Designing a minibinder for phosphoribosylglycinamide formyltransferase

The target is phosphoribosylglycinamide formyltransferase from Bacillales, possibly a single domain of it.

Target sequence: METERLITTDKGLRLLARIRTICMALPETEEKIDGFGHTSFRVQDKPYVMMGQTGDVANLHLKTDKETQSLLLAREDDAYRMTPYIGRHGWVTAVHADPDADAAVWYELTELITEAYLRTAPKRLRNSFLRS

Starting binder: NAELRALYAELSRLKRLLGFAEAGDDEAVLVAVYGRPGFPTTPEAIRELIAEVEKEIEEAKKRQ

Structure prediction before any mutation:
């Protein structure tokens, strides 16, 4: 078991700041840090994005459904891998997440984060978002 | 290779959209096209876009 802990590197904190900006724009999202230092973004106390640090590398974990997970894991560029321990619940780790990544990467991550939020959010928030 | 990465991301996006459209999951389709007004959502149109992107990927691989 690799130990994930609080993000402390400059690069990791910049990645976290960008992810926070995306998540906190989504209604009723709350940021929580657990007792081990893992950062999660949650709606109705259910996480849809999680982050931590292994060694010097900040990891970005995204909740998906099993079909989406299968497609992302099959990417020929190996941009995603199965998240340890919780991957059986549809989580993937975005290997290409970098604070300095190009716009195409950030567009894709924003889409997947928004989908994760909407999949996790209660129906009223999902309906309100889609009508807005 | 930034070009190939962008093409793989688009292909992945289209395949997810196709799966939702074929399943008749109208809500998931709306989520997947949220930021792209007027984007095609019929399986037939999405399949055509997938074929175009697959062709672009093969052409981009030849330039490597």
């Amino acid at each position: 078991m690799e130990t994930e802990r609080l993000i402390t590197t400059d690069k990791g904190l910049r990645l976290l700041a960008r992810i926070r900006t995306i998540c906190m724009a989504l209604p009723e999202t709350e940021e929580k840090i657990d007792g081990f230092g893992h950062t999660s973004f949650r709606v109705q106390d259910k996480p849809y994005v999680m982050m931590g640090q292994t060694g010097d590398v900040a990891n970005l974990h995204l909740k998906t459904d099993k079909e989406t997970q299968s497609l992302l894991l099959a990417r020929e560029d190996d941009a995603y891998r199965m998240t340890p321990y919780i991957g059986r619940h549809g989580w993937v780790t975005a290997v290409h997440a970098d604070p300095d990544a190009d716009a195409a990467v950030w567009y894709e991550l924003t889409e997947l984060i928004t989908e994760a939020y909407l999949r996790t959010a209660p129906k009223r928030l999902r309906n309100s978002f889609l009508r807005s | 290779n930034a070009e190939l990465r962008a093409l793989y991301a688009e292909l992945s996006r289209l395949k997810r959209l196709l799966g939702f459209a074929e399943a008749g999951d109208d809500e998931a389709v709306l989520v997947a096209v949220y930021g792209r007004p007027g984007f095609p959502t019929t399986p037939e149109a999405i399949r055509e876009l997938i074929a175009e992107v697959e062709k672009e990927i093969e052409e981009a691989k030849k330039r490597q």

All structures and binding outcomes here come from computation, and none has been measured.

1. Tighter or looser binding after E27H? Looser, the prediction says. Glu27, in the binder's second helix, forms a salt bridge with the target's Arg126. Histidine lacks the negative charge and makes no lasting contact, which probably explains the loss. The starting design remains the baseline.

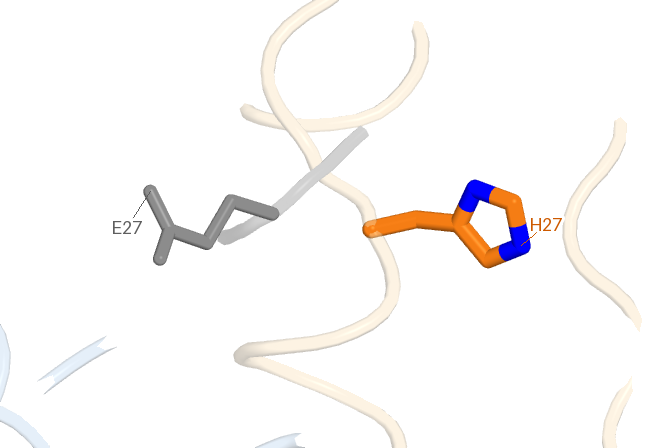
E27H with the old binder laid onto the new pose, old side chain gray and new orange; target residues, blue in close-ups, are too distant to appear. Throughout, dashed lines are the polar contacts of just the one model drawn; some don't hold up in repeat predictions, and the text doesn't count them.

2. Could S12Y with G19H weaken the interaction? Yes, it likely does, and both are dropped. In the binder's first helix, Ser12 grazes the target's Leu72 and Arg75, while Gly19 has no regular partner. The variant cannot be placed reliably on the target. Added bulk may be responsible, but neither substitution can be singled out.

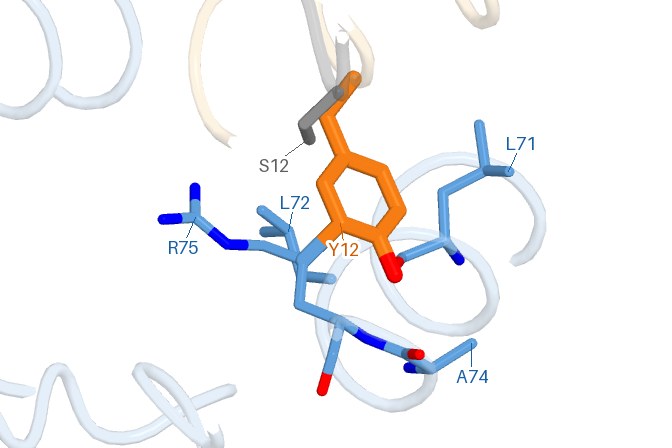
S12Y beside the target's Leu71, Leu72, Ala74 and Arg75.

3. Say we engineer G35K and E52K into the binder. Gain, loss, or no real change? A predicted gain, and the pair enters the baseline. These positions, in the second and third helices, make no consistent target contact before or after. Added positive charge might suit the target's acidic patches, but the contacts offer no explanation.

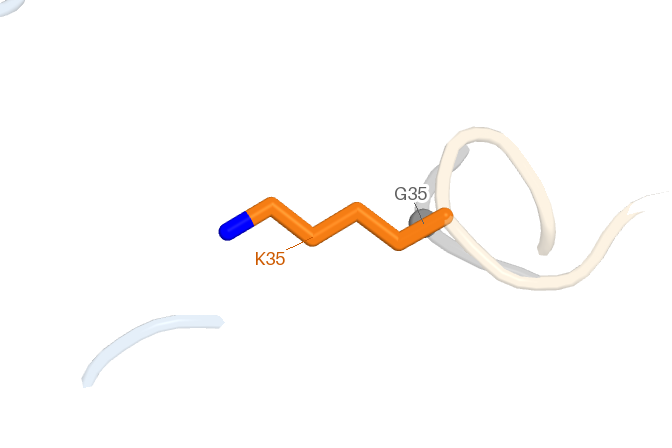
G35K, with no target residue near enough to show.

4. Is binding tighter or looser with A21V? Tighter in the model, so Val21 is carried forward. Neither alanine nor valine at this first-helix position holds a contact with the target, leaving the gain unexplained.

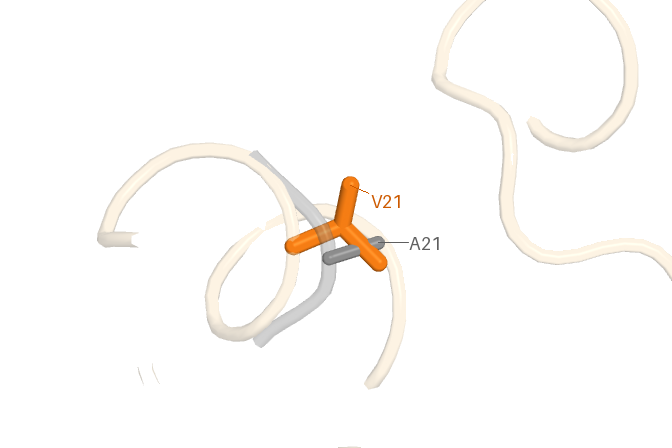
A21V, with no target residue in drawing range.

5. Could Y34F weaken the interaction? Yes, it is expected to, so tyrosine stays. Tyr34, in the binder's second helix, rests against the target's Thr114 and Phe129. Phenylalanine loses that hold, the binder shifts, and its Arg5 leaves the target's Asp102 for Asp77, near the like-charged Arg75. The missing hydroxyl seems to matter for seating the binder.

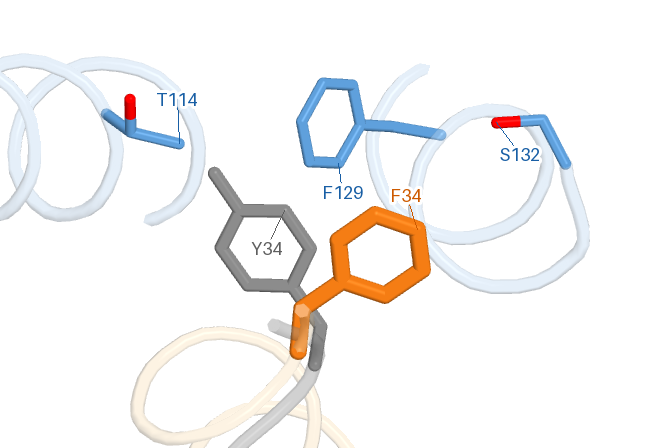
Y34F with the target's Thr114, Phe129 and Ser132.

6. Say we introduce R13P and K15P. Gain, loss, or no real change? A large predicted loss, and neither is kept. The binder's Arg13 forms a salt bridge with the target's Glu111, and its Lys15 lies against Leu71. The variant has no dependable pose, plausibly because the prolines both remove those side chains and break backbone hydrogen bonding in the first helix.

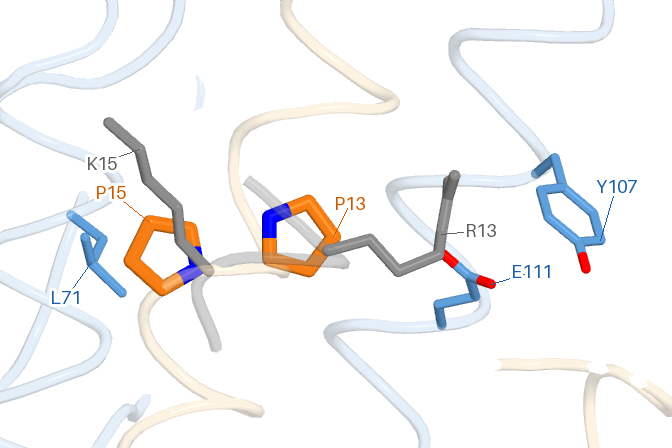
K15P and R13P laid onto the earlier pose, with the target's Leu71, Tyr107 and Glu111.

7. Tighter or looser after R13N and K35H? Neither, really, by the prediction, so the baseline stands. The binder's Asn13 gives up the salt bridge to Glu111 and settles against the target's Tyr107 and Glu108. Where its Lys35 only skimmed Tyr107 and Thr110, His35 hydrogen bonds to Glu111. One substitution may be compensating for the other.

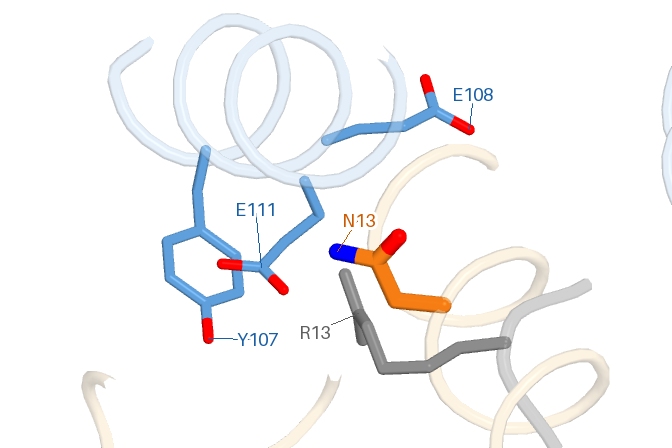
R13N with the target's Tyr107, Glu108 and Glu111.

8. Could E27S weaken binding? Yes, that is the prediction, and Glu27 stays. Serine loses the salt bridge to the target's Arg126, the binder moves, and its Val31 leaves the target's Glu115 and Leu118. Together with round 1, this suggests that the negative charge helps anchor the second helix in this pose.

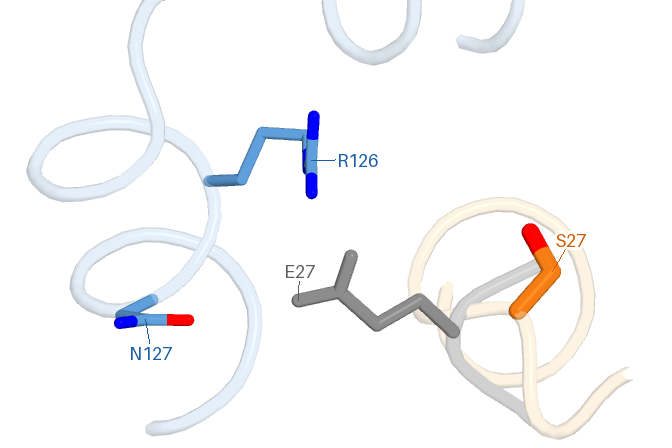
E27S near the target's Arg126 and Asn127.

9. Suppose we make P37A. Gain, loss, or no real change? A large computed gain, and Ala37 joins the baseline. Neither residue has a regular target contact, but the pose changes. The binder's Arg16 leaves the target's Leu71, adds a salt bridge to Glu111 and lies against Leu112 and Glu115, while the bridge from its Glu27 to Arg126 disappears. Removing proline may let the end of the second helix relax into a better fit.

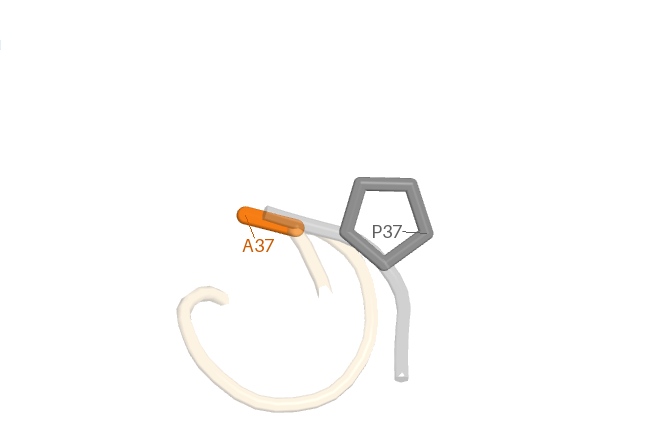
P37A with the old binder laid onto the new pose and no target residue close enough to draw.

10. Tighter or looser with A2R? Neither, as modelled, and it is not adopted. At the start of the binder's first helix, Ala2 only brushes the target's Asp102. Arg2 forms a salt bridge there, but the binder's Arg5 loses its own bridge to that aspartate, so one arginine apparently just replaces another.

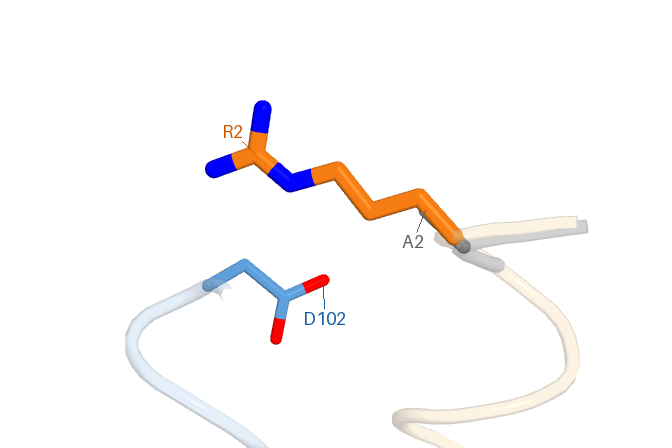
A2R beside the target's Asp102.

11. Could R13Q with F20L weaken the interaction? Yes, the predicted weakening is large, and both are discarded. The binder's Gln13 reaches the target's Glu111 with a hydrogen bond instead of a salt bridge. Its Phe20, also in the first helix, lay against Glu115 and Arg119, whereas Leu20 only grazes Arg119. Lost charge and lost surface coverage may both contribute, though round 7 shows that Arg13 can be replaced in another setting.

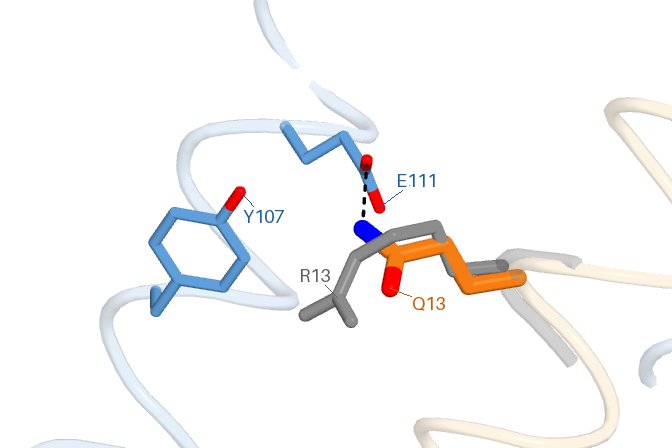
R13Q with the target's Tyr107 and Glu111.

12. Say we combine F20L with R36Y. Gain, loss, or no real change? A loss is predicted, and the baseline holds. The binder's Leu20 again makes only glancing contact with the target's Arg119. In the second helix, Tyr36 still touches the target's Leu130 but lacks the hydrogen bond Arg36 made to its backbone. Both F20L variants also pull the binder's Arg16 off Glu115, casting suspicion on leucine, although it is never tested alone.

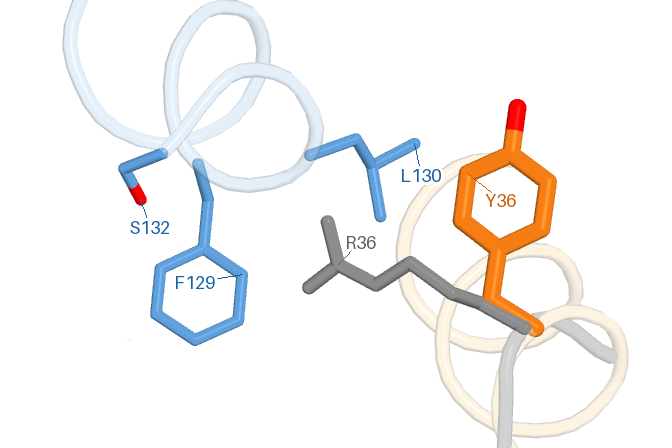
R36Y with the target's Phe129, Leu130 and Ser132.

13. Tighter or looser after Y8Q? Neither, really, in the model, and Tyr8 is retained. This first-helix tyrosine lies along the target's loop of Arg75, Glu76 and Asp77, hydrogen bonding to Glu76. Glutamine preserves that bond and the Asp77 contact, suggesting that a long polar side chain is enough.

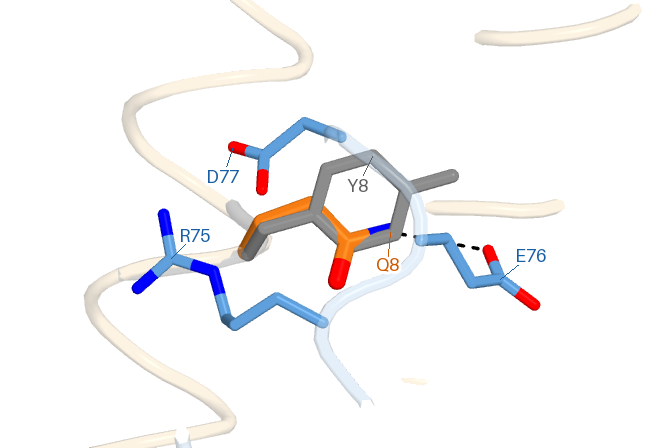
Y8Q at the target's Arg75, Glu76 and Asp77.

14. Could A32G weaken binding? Unlikely; predicted binding stays similar, and the baseline is unchanged. Ala32, in the binder's second helix, leans on the target's Leu130, which glycine scarcely reaches. The methyl group appears to add little, perhaps because the binder's Val29 and Arg36 also meet that leucine.

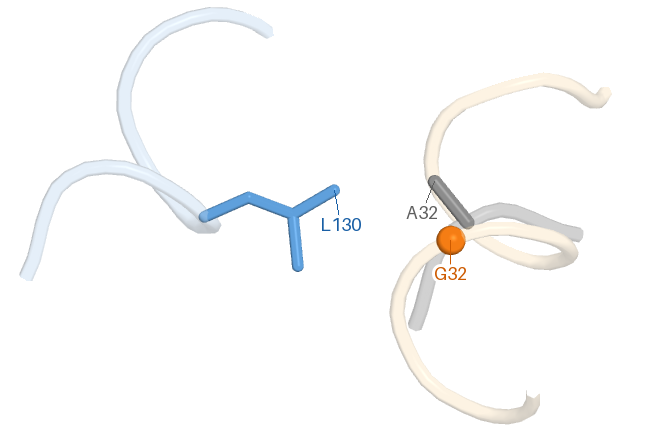
A32G beside the target's Leu130.

15. Say we engineer in R5D. Gain, loss, or no real change? A large loss is expected, so arginine stays. Arg5, in the binder's first helix, pairs with the target's Asp102 and rests on Val105. With aspartate, no reliable pose emerges. The reversal probably turns attraction into repulsion near the target's Asp102 and Asp77.

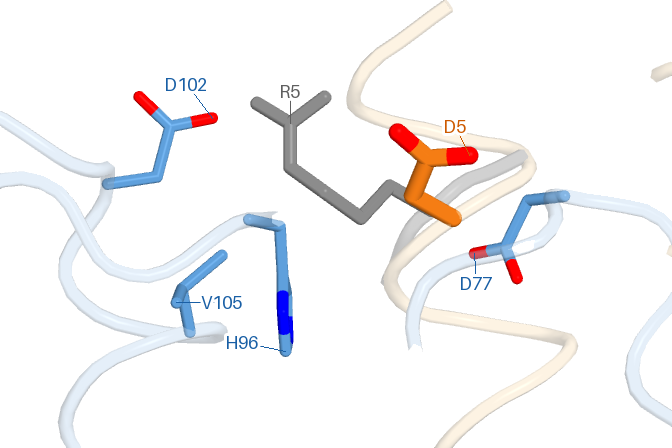
R5D with the target's Asp77, His96, Asp102 and Val105.

16. Tighter or looser after Y34D and F39I? Far looser by the prediction, and neither is kept. The binder's Tyr34 now lies across the target's Glu111 and Glu115, hydrogen bonding to the latter, while its loop residue Phe39 skims Tyr107 and Glu111. Both replacements lose contact, and the binder shifts, taking its Arg16 off Leu112 and Glu115. Aspartate seems ill suited to these glutamates, but its share cannot be separated from isoleucine's.

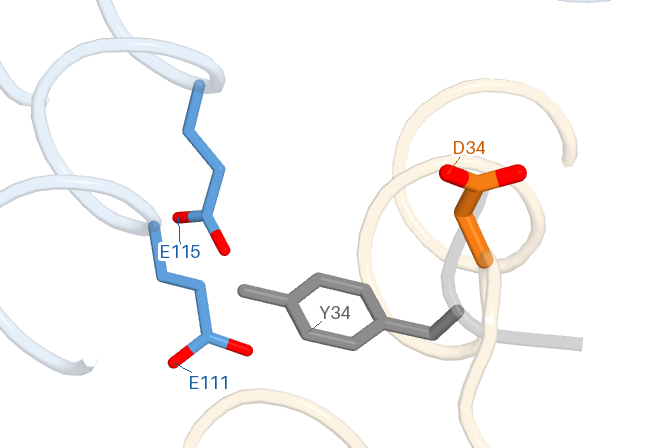
Y34D with the target's Glu111 and Glu115.

17. Could S12F weaken the interaction? Yes, it likely does, so serine stays. The binder's Ser12 lightly touches the target's Leu72, Arg75 and Glu108. Phenylalanine makes fuller contact, with Leu71 and Arg75, but the binder's Tyr8 loses Arg75 and its Tyr34 loses Glu111. A large ring here may displace useful neighbors, which would also fit round 2.

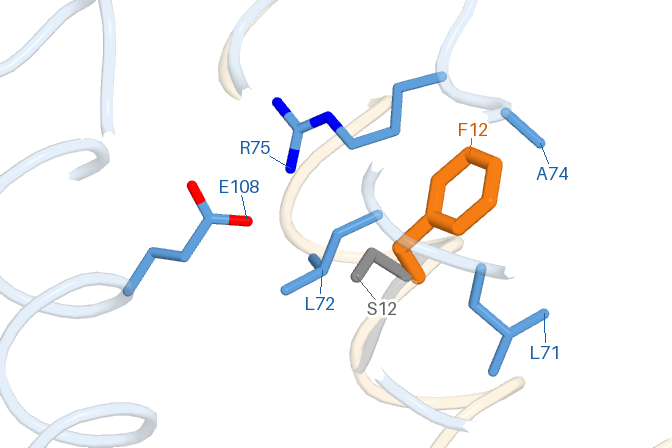
S12F among the target's Leu71, Leu72, Ala74, Arg75 and Glu108.

The best design overall carries G35K, E52K, A21V and P37A. Its modelled interface is confident, and it is predicted to bind far better than the start.

Final binder: NAELRALYAELSRLKRLLGFVEAGDDEAVLVAVYKRAGFPTTPEAIRELIAKVEKEIEEAKKRQ

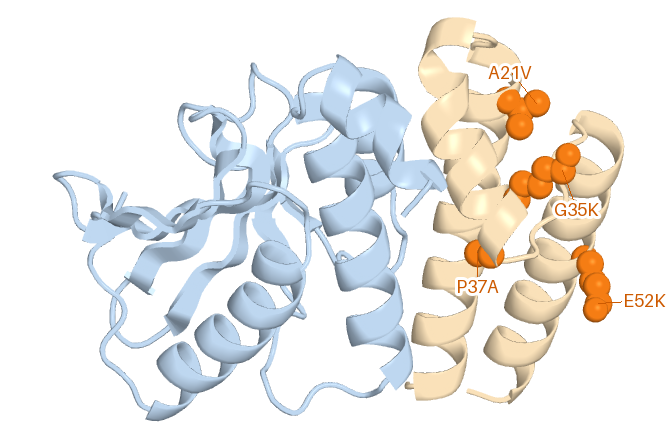
The final complex, with the target pale blue, the binder pale orange and side chains that differ from the start as orange spheres.

So what does this target want? The predictions favor a first helix that offers positive charge to its acidic residues: the binder's Arg5 to Asp102, Arg13 to Glu111, and Arg16 to Glu111 and Glu115. Binder position 8 suits a hydrogen-bonding side chain, tyrosine or glutamine, facing Glu76. Position 12 is best left small, and position 20 probably aromatic, against the target's Glu115 and Arg119.

On the second helix, the favored design sets Val29, Leu30 and Val33 against the target's hydrophobic Leu118, Phe129 and Leu130. The binder's Tyr34 hydrogen bonds to Glu115, and its Arg36 to the backbone of Leu130. Glutamate at binder position 27 helps only as far as the earlier pose shows, since it ends up near the target's like-charged Asp65.

The predictions argue against an acid at binder position 5, large rings at 12, replacing Tyr34, and prolines in the contacting helices. They also reward attention to residues outside the interface, since none of the retained substitutions makes a consistent target contact when introduced.